Interviewer: The target is Cysteine-rich DPF motif domain-containing protein 1, from Otophysi: MDLSGGSALGLFTCELCEMSSPYSFYGQKPPNTRAIVLLEECYGMKDPFSPEREKFLVLGSKCCLCSKTVCVGMDCSLFYTKRFCLPCVRAHLHQFPEQVQNEVLRKKSVQKMSSS

The starting nanobody, numbered sequentially like the target, is: EVQLVESGGGLVQPGGSLTLSCAASGFTFSNYIMAWYRQAPGKKRELVAYIFGDGTADYMDSVKGRFTISRDNAKNSVYLQMNSLRAEDTAVYYCAKLRFGYSVLLEDDFDYWGQGTLVTVSS

In silico complex, binder last:
């Protein structure tokens, strides 16, 4: 066994907010599932509280414009067809649909609490 | 607030065709990935097809070539055209909305679902 630092999990670090988390998978095709559809090549981990189900948490991925590794936090990136870090979204704001622009400018991550 | 209402289900013969519709309200429809799921009797709900706000779509292998998902953002509607129907397509079909910003299609990450519409394929 190897106790030298949990190298089996790897460490994800967001280049914007410096949030760090162990991850158990990088890619778009998680190793043990045909039922999970990932829309991006990402860093992820299995949900440790639901081991009998193939649940997956997306930690972050690379911005499709600048290639920085960024987390899924609302202040760091957004996913709209691809992952964009917020600095790149702001730099290219007019290239996004107006509805996405408005949502970004007025705070996103709308209302997760209203549905869970 | 958010509502998804499916319609268009019914009885159809094997080899036949059917179009399902899902009318959406209460959110900025064009921003969201929409999906069709189905649940046959005694089975778990399974993903059928999904579609991005820009109309880009993909399908599970069991329905590729037979089903087409589409959307009309001006009408806040998503559709499922089902052709060459088989008995194993018999199920309740559900329209579902993915939470904004999620890039994984897990059933638990769809925060709103319609009531379902029954499709029965039998002779």
């Amino acid at each position: 066994m190897d106790l030298s630092g949990g190298s089996a999990l790897g460490l994800f670090t967001c280049e914007l907010c410096e949030m760090s988390s162990p991850y158990s998978f990088y890619g778009q095709k998680p190793p043990n599932t045909r039922a999970i559809v990932l829309l991006e090549e990402c860093y992820g981990m299995k949900d440790p509280f639901s081991p009998e189900r193939e649940k997956f948490l997306v930690l972050g991925s690379k911005c499709c414009l600048c290639s920085k590794t960024v987390c899924v936090g609302m202040d760091c990136s957004l996913f709209y067809t691809k992952r964009f870090c917020l600095p790149c979204v702001r730099a290219h704001l007019h290239q996004f649909p107006e509805q996405v622009q408005n949502e970004v400018l007025r705070k996103k991550s709308v209302q997760k609490m209203s549905s869970s | 607030e958010v509502q998804l209402v499916e319609s268009g289900g019914g009885l159809v013969q094997p080899g036949g065709s059917l179009t399902l519709s899902c009318a959406a309200s209460g959110f900025t429809f064009s921003n969201y990935i929409m999906a069709w799921y189905r649940q046959a009797p005694g089975k778990k709900r399974e993903l059928v097809a999904y579609i991005f706000g820009d109309g880009t779509a993909d399908y599970m292998d069991s329905v590729k070539g037979r089903f087409t998902i589409s959307r009309d953002n001006a009408k806040n509607s998503v559709y499922l055209q089902m052709n060459s129907l088989r008995a194993e397509d018999t199920a309740v079909y559900y329209c579902a909305k993915l939470r904004f910003g999620y890039s994984v299609l897990l059933e638990d990450d769809f925060d709103y679902w319609g009531q379902g519409t029954l499709v029965t394929v039998s002779s």

Designer: Every structure and binding outcome here comes from computed models of the complex, not from measurement.

Interviewer: The first round is G101A in the binder's CDR3, where glycine only grazes target F79 and R83. What is the predicted consequence for binding?

Designer: Decline. The variant finds no reliable placement on the target. The loop may need glycine's small size or backbone freedom, though such faint contacts cannot settle that. The starting design remains our template, the best so far.

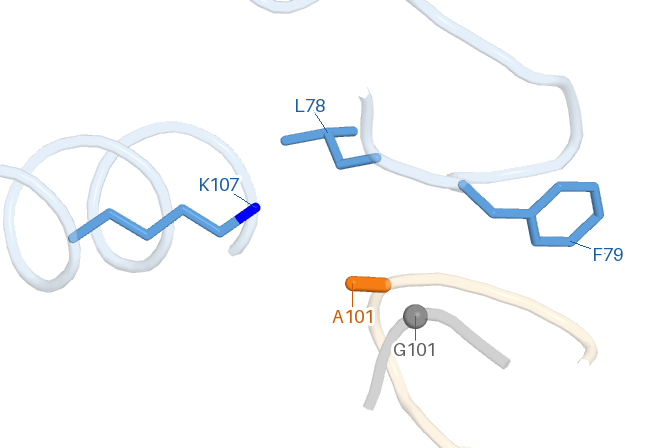
G101A beside target L78, F79 and K107, with the old side chain gray, the new one orange and target residues blue. Each close-up shows one of several predicted models, with close polar atoms joined by dashes; the text counts only contacts that most of the models share.

Interviewer: Next come I33F in CDR1 and Y102F in CDR3. I33 lightly brushes target L39 and F79, and Y102 brushes F79. How would you describe the impact?

Designer: Negative, by the prediction, so both are dropped. No convincing complex emerges. One change adds bulk and the other removes a hydroxyl, and either could be responsible.

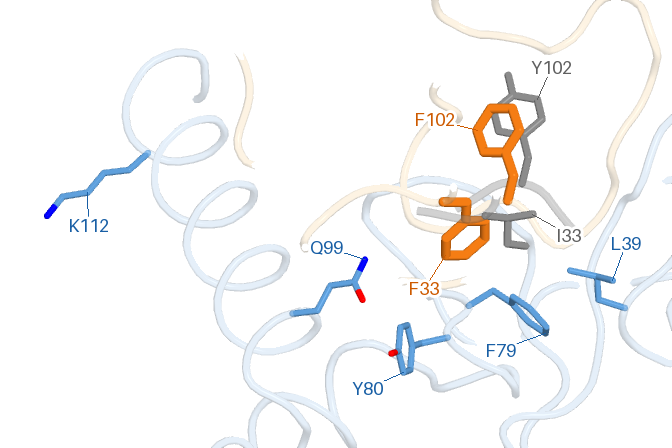
I33F and Y102F with target L39, F79, Y80 and Q99.

Interviewer: N31 in CDR1 rests on target Q99, and L106 in CDR3 on target I36. Can you help me understand how N31T with L106I affects recognition?

Designer: Predicted recognition improves, and both changes enter the template. T31 skims target Y80, P97 and Q99, while I106 keeps the I36 contact. Both new side chains branch near the backbone and might steady their loops, but neither can be credited alone.

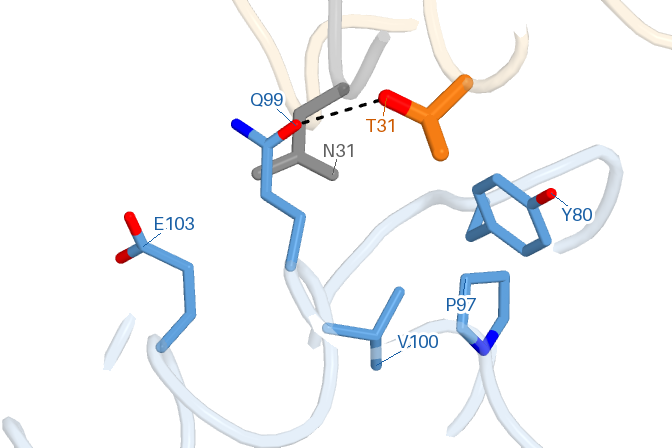
N31T near target Y80, P97 and Q99.

Interviewer: Binder L105, in CDR3, makes a backbone hydrogen bond with target V37 and lies against V37 and L39. I need something at least as good as the template. Does L105N clear that bar?

Designer: No, it is predicted to fall far short, with no dependable binding arrangement. Asparagine could offer the same backbone bond, so the likely problem is a polar amide where leucine covers two hydrophobic side chains. L105 stays.

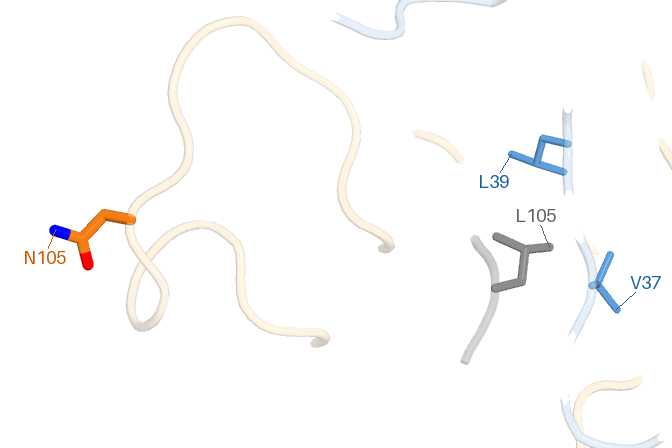
L105N laid onto the template's pose, with target V37 and L39.

Interviewer: In CDR3, F100 contacts target Y80, Q99, V100 and E103, while V104 contacts target L38 and V58. Is weaker binding predicted for F100E with V104T?

Designer: No, comparable binding is predicted. T104, shaped much like valine, keeps the same partners. E100 meets target M74 and forms a salt bridge with K107, though it sits near the similarly charged E103.

Elsewhere, binder T28 gains a hydrogen bond to target E103, and binder S30 and T31 settle against target Q99 and V100. The hydrogen bonds from Y32 to target Q99 and from S103 to target R83 disappear, as does M60's contact with target V37. Gains and losses may cancel, and the template is unchanged.

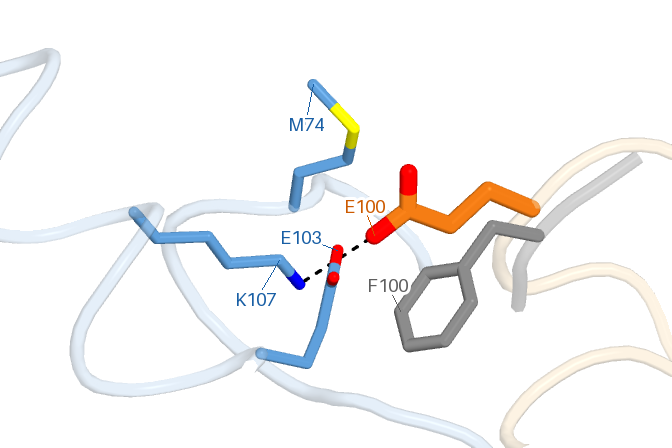
F100E with target M74, E103 and K107, the old binder laid onto the new pose.

Interviewer: In CDR1, T31 skims target Y80, P97 and Q99, and Y32 leans on that glutamine and hydrogen-bonds to it. Does T31S with Y32T compromise binding?

Designer: Yes, modelled binding is weaker, so neither is kept. S31 still grazes target Y80 and Q99, but T32 has no lasting contact. Threonine is probably too short to replace tyrosine's reach, although the paired change leaves the blame uncertain.

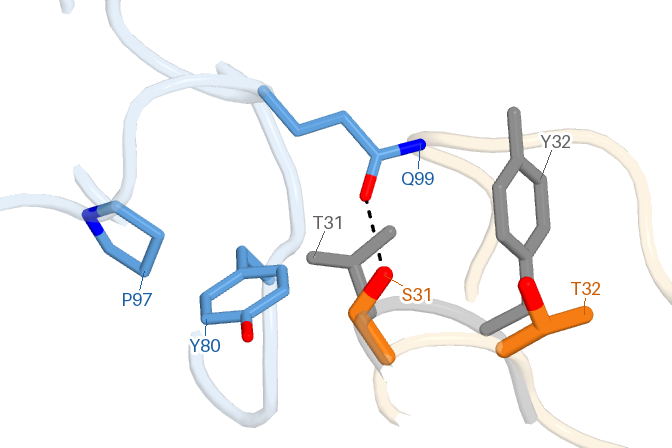
T31S and Y32T near target Y80, P97 and Q99.

Interviewer: Now take F52Y with F100N. F52 in CDR2 sits against target L39, and F100 against target Y80, Q99, V100 and E103. What is the predicted consequence, briefly?

Designer: A steep decline. The variant has no trustworthy placement, and the template stands. Trading an aromatic ring for a small amide could cost packing along the target's helix, but this round cannot separate that from the hydroxyl added at binder position 52.

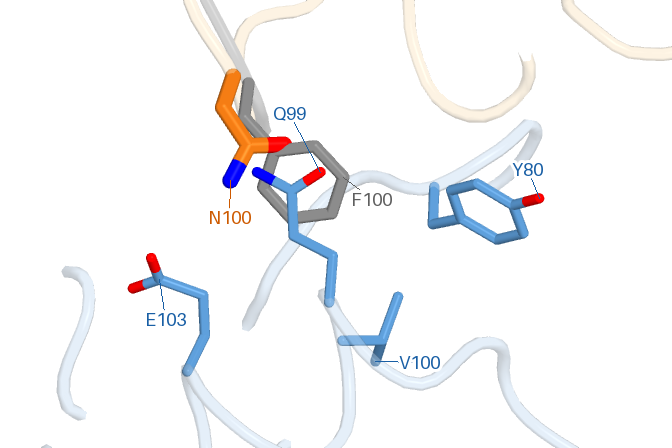
F100N laid onto the template's pose, with target Y80, Q99, V100 and E103.

Interviewer: How would you describe the impact of F52Y alone, on the ring that touches target L39?

Designer: Most likely negligible, going by the prediction. Y52 keeps target L39 and adds T81. Target Q99 gains contact with binder T28 but loses Y32's hydrogen bond and F100's packing. The hydroxyl seems tolerated, which points to F100N, alone or in combination, for the previous loss. The template keeps F52.

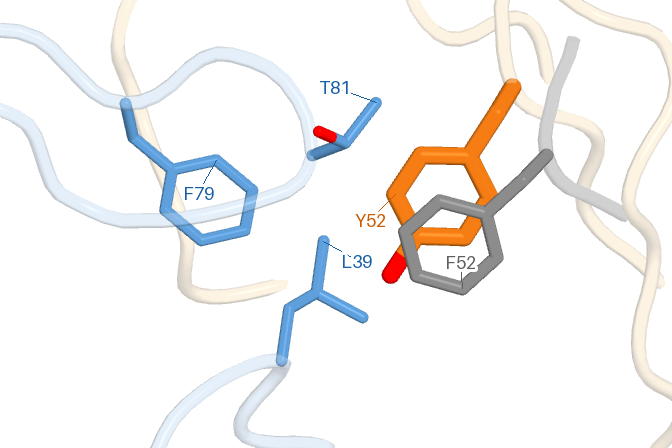
F52Y beside target L39, F79 and T81.

Interviewer: I wonder what F100S does to recognition, given that ring's contacts with target Y80, Q99, V100 and E103.

Designer: Recognition suffers in the model. S100 holds no consistent contact. Binder T28 picks up target Q99, but Y32 loses its bond there and M60 leaves target V37. Short polar side chains seem unable to replace the ring, whereas glutamate may have compensated through its salt bridge. F100 stays.

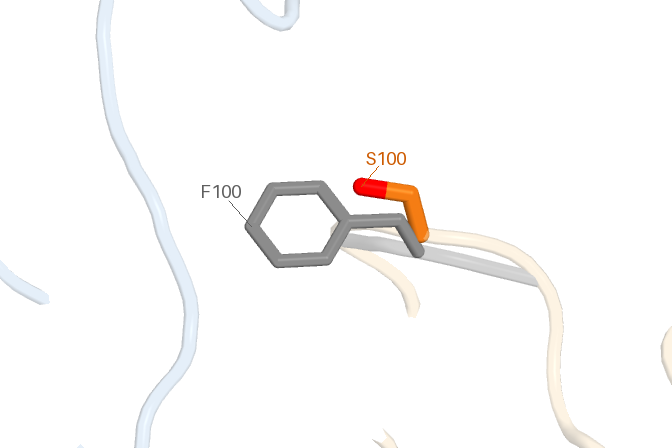
F100S, with the old binder laid onto the new pose and no target residue close enough to draw.

Interviewer: Binder I106 rests on target I36. Does I106W at least match the template?

Designer: Yes, it is predicted to surpass it, and it becomes the template. W106 keeps target I36 and extends to K55 and F56, so the broad indole probably covers surface that isoleucine cannot reach. Binder V104 shifts from target V58 to F56, and T28 packs against and hydrogen-bonds to target Q99. Those gains apparently outweigh losing M60's contact with target V37 and S103's bond to target R83.

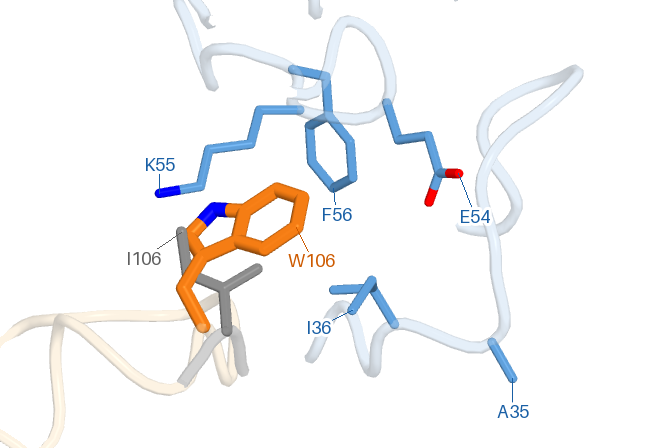
I106W among target A35, I36, E54, K55 and F56.

Interviewer: Binder I33 makes only glancing contact with target L39. Would you expect I33V to bind less well?

Designer: Yes, weaker binding is predicted, so I33 stays. V33 grazes the same leucine, and framework M60 even regains target V37, so the contacts do not explain it. Isoleucine's extra carbon might support neighbouring binder residues.

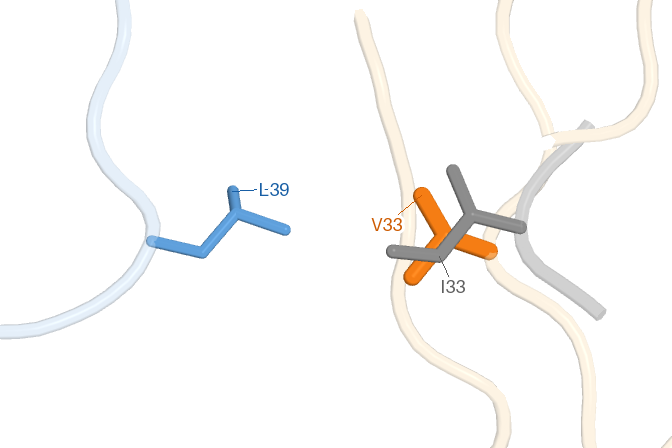
I33V beside target L39.

Interviewer: Binder G101 brushes target F79. S103, also in CDR3, bonds backbone to backbone with target L39, hydrogen-bonds to E40 and nestles against E40 and F79. Does G101L with S103G compromise binding?

Designer: Yes, severely in the prediction, and both are discarded. No credible complex forms. Leucine may crowd a spot where even alanine is unfavorable, while glycine removes serine's hydroxyl. This pair does not reveal each one's share.

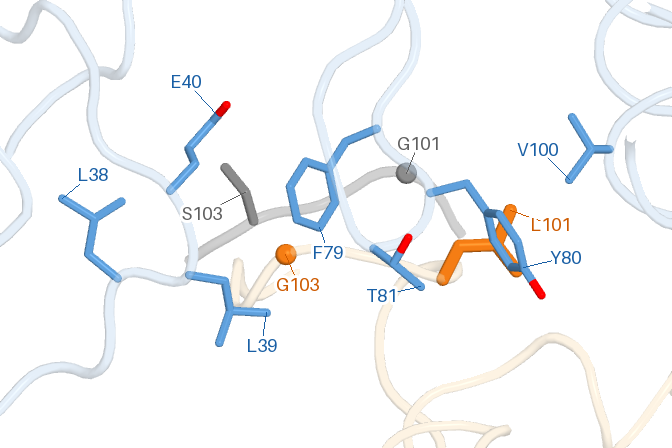
G101L and S103G laid onto the template's pose, near target L39, E40, F79 and Y80.

Interviewer: Binder Y102 has only marginal contact with target L39 and F79. Give me a verdict on the predicted effect of Y102S.

Designer: Improvement. S102 joins the template. It grazes the same residues, and binder T28 loses its hydrogen bond to target Q99, so the contacts offer no clear reason. Perhaps the loop settles more easily without a large ring that does little at the interface.

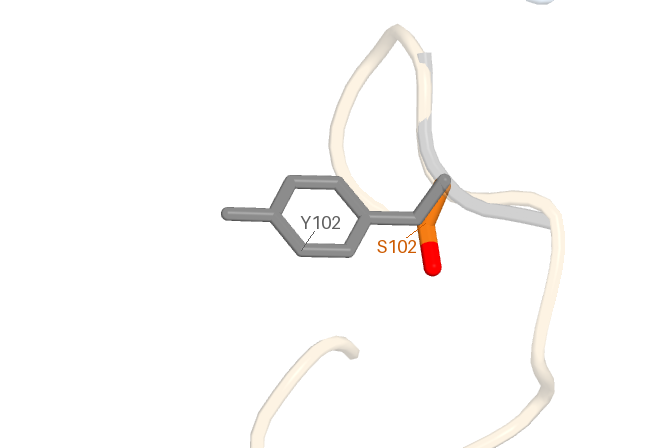
Y102S, with no target residue near enough to draw.

Interviewer: Binder S103 still bonds to target L39's backbone and to E40, and touches E40 and F79. What impact does S103T have?

Designer: A negative one, according to the model, so serine stays. T103 preserves the backbone bond and the packing but loses the hydrogen bond to target E40. Its extra methyl may turn the hydroxyl away from that partner.

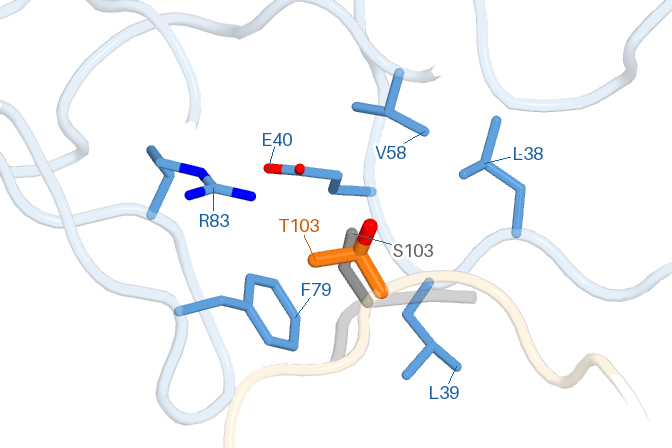
S103T among target L39, E40, F79 and R83.

Interviewer: Binder T31 now lies against target Q99, while S103 engages target L39, E40 and F79. Does T31S with S103L meet the template's standard?

Designer: No, its predicted binding falls far below it, with no secure placement, and neither change is kept. Leucine adds bulk and cannot hydrogen-bond through its side chain, making it a plausible cause, though T31S may contribute.

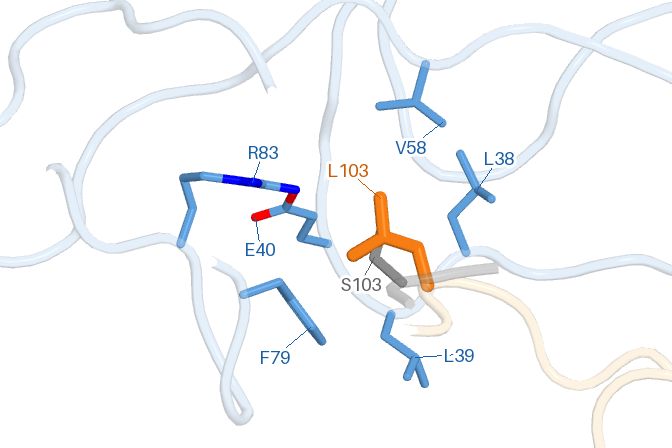
S103L with target L38, L39, E40 and F79.

Interviewer: Is weaker binding predicted for S103G alone, which removes the side chain lying against target E40 and F79?

Designer: Yes, much weaker binding is predicted, and the template holds. G103 retains the backbone bond to target L39 but loses E40 and F79. Binder T31 gains a hydrogen bond to target Q99, and binder L47 and V104 meet target V37 and L38, without making up the difference. Backbone pairing alone seems insufficient, and glycine may also loosen the loop.

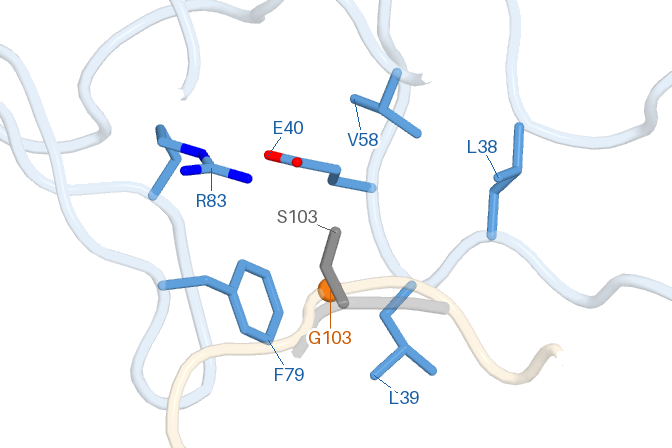
S103G near target L39, E40 and F79.

Interviewer: S103W puts an indole in place of that serine beside target L39, E40 and F79. Does it compromise binding?

Designer: Yes, the predicted loss is large, so S103 remains. W103 keeps the backbone bond and contacts target V58, V72, F79 and R83, while binder V104 gains target L38. But the interactions with target E40 are gone. The new packing apparently cannot replace a small, well-placed hydroxyl.

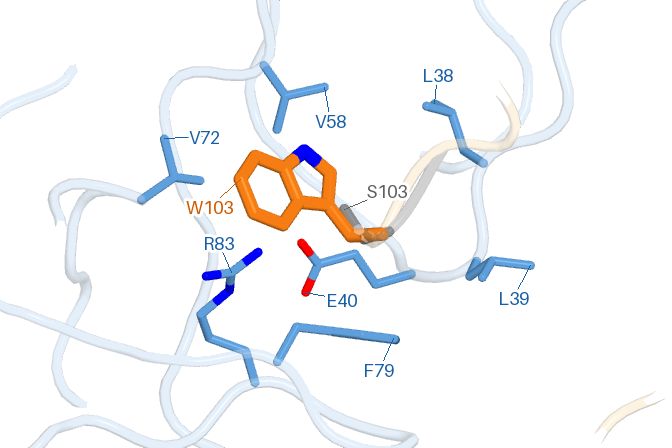
S103W among target E40, V58, V72, F79 and R83.

Interviewer: Which design comes out best overall?

Designer: The one carrying N31T, Y102S and L106W, reached by way of I106. It has a confidently modelled interface and is predicted to bind far better than the start: EVQLVESGGGLVQPGGSLTLSCAASGFTFSTYIMAWYRQAPGKKRELVAYIFGDGTADYMDSVKGRFTISRDNAKNSVYLQMNSLRAEDTAVYYCAKLRFGSSVLWEDDFDYWGQGTLVTVSS

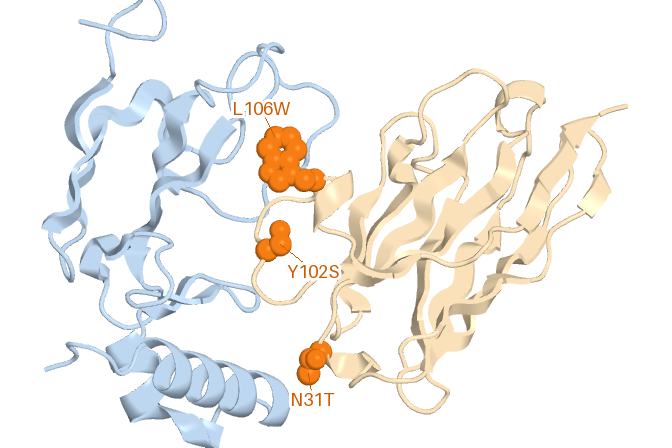
The final complex, with the target pale blue, the binder pale orange and side chains that differ from the start as orange spheres.

Interviewer: What does this target want from a binder?

Designer: The predictions favor a CDR3 whose backbone pairs with target L39 and V37 through binder positions 103 and 105. They favor serine at 103 to hydrogen-bond with target E40, leucine at 105 to cover target V37 and L39, and tryptophan at 106 to span target I36, K55 and F56, with binder V104 also meeting F56.

Around that core, the binder's aromatic Y50 and F52 flank target L39, and tyrosine serves about equally at 52. Binder F100 lies against the target's helix at V100 and E103, while binder T31 and Y32 engage target Q99.

The predictions also prefer binder I33, G101 and a small S102, despite their faint contacts. They argue against asparagine at 105, short polar residues at 100, and either enlarging or removing the side chain at 103.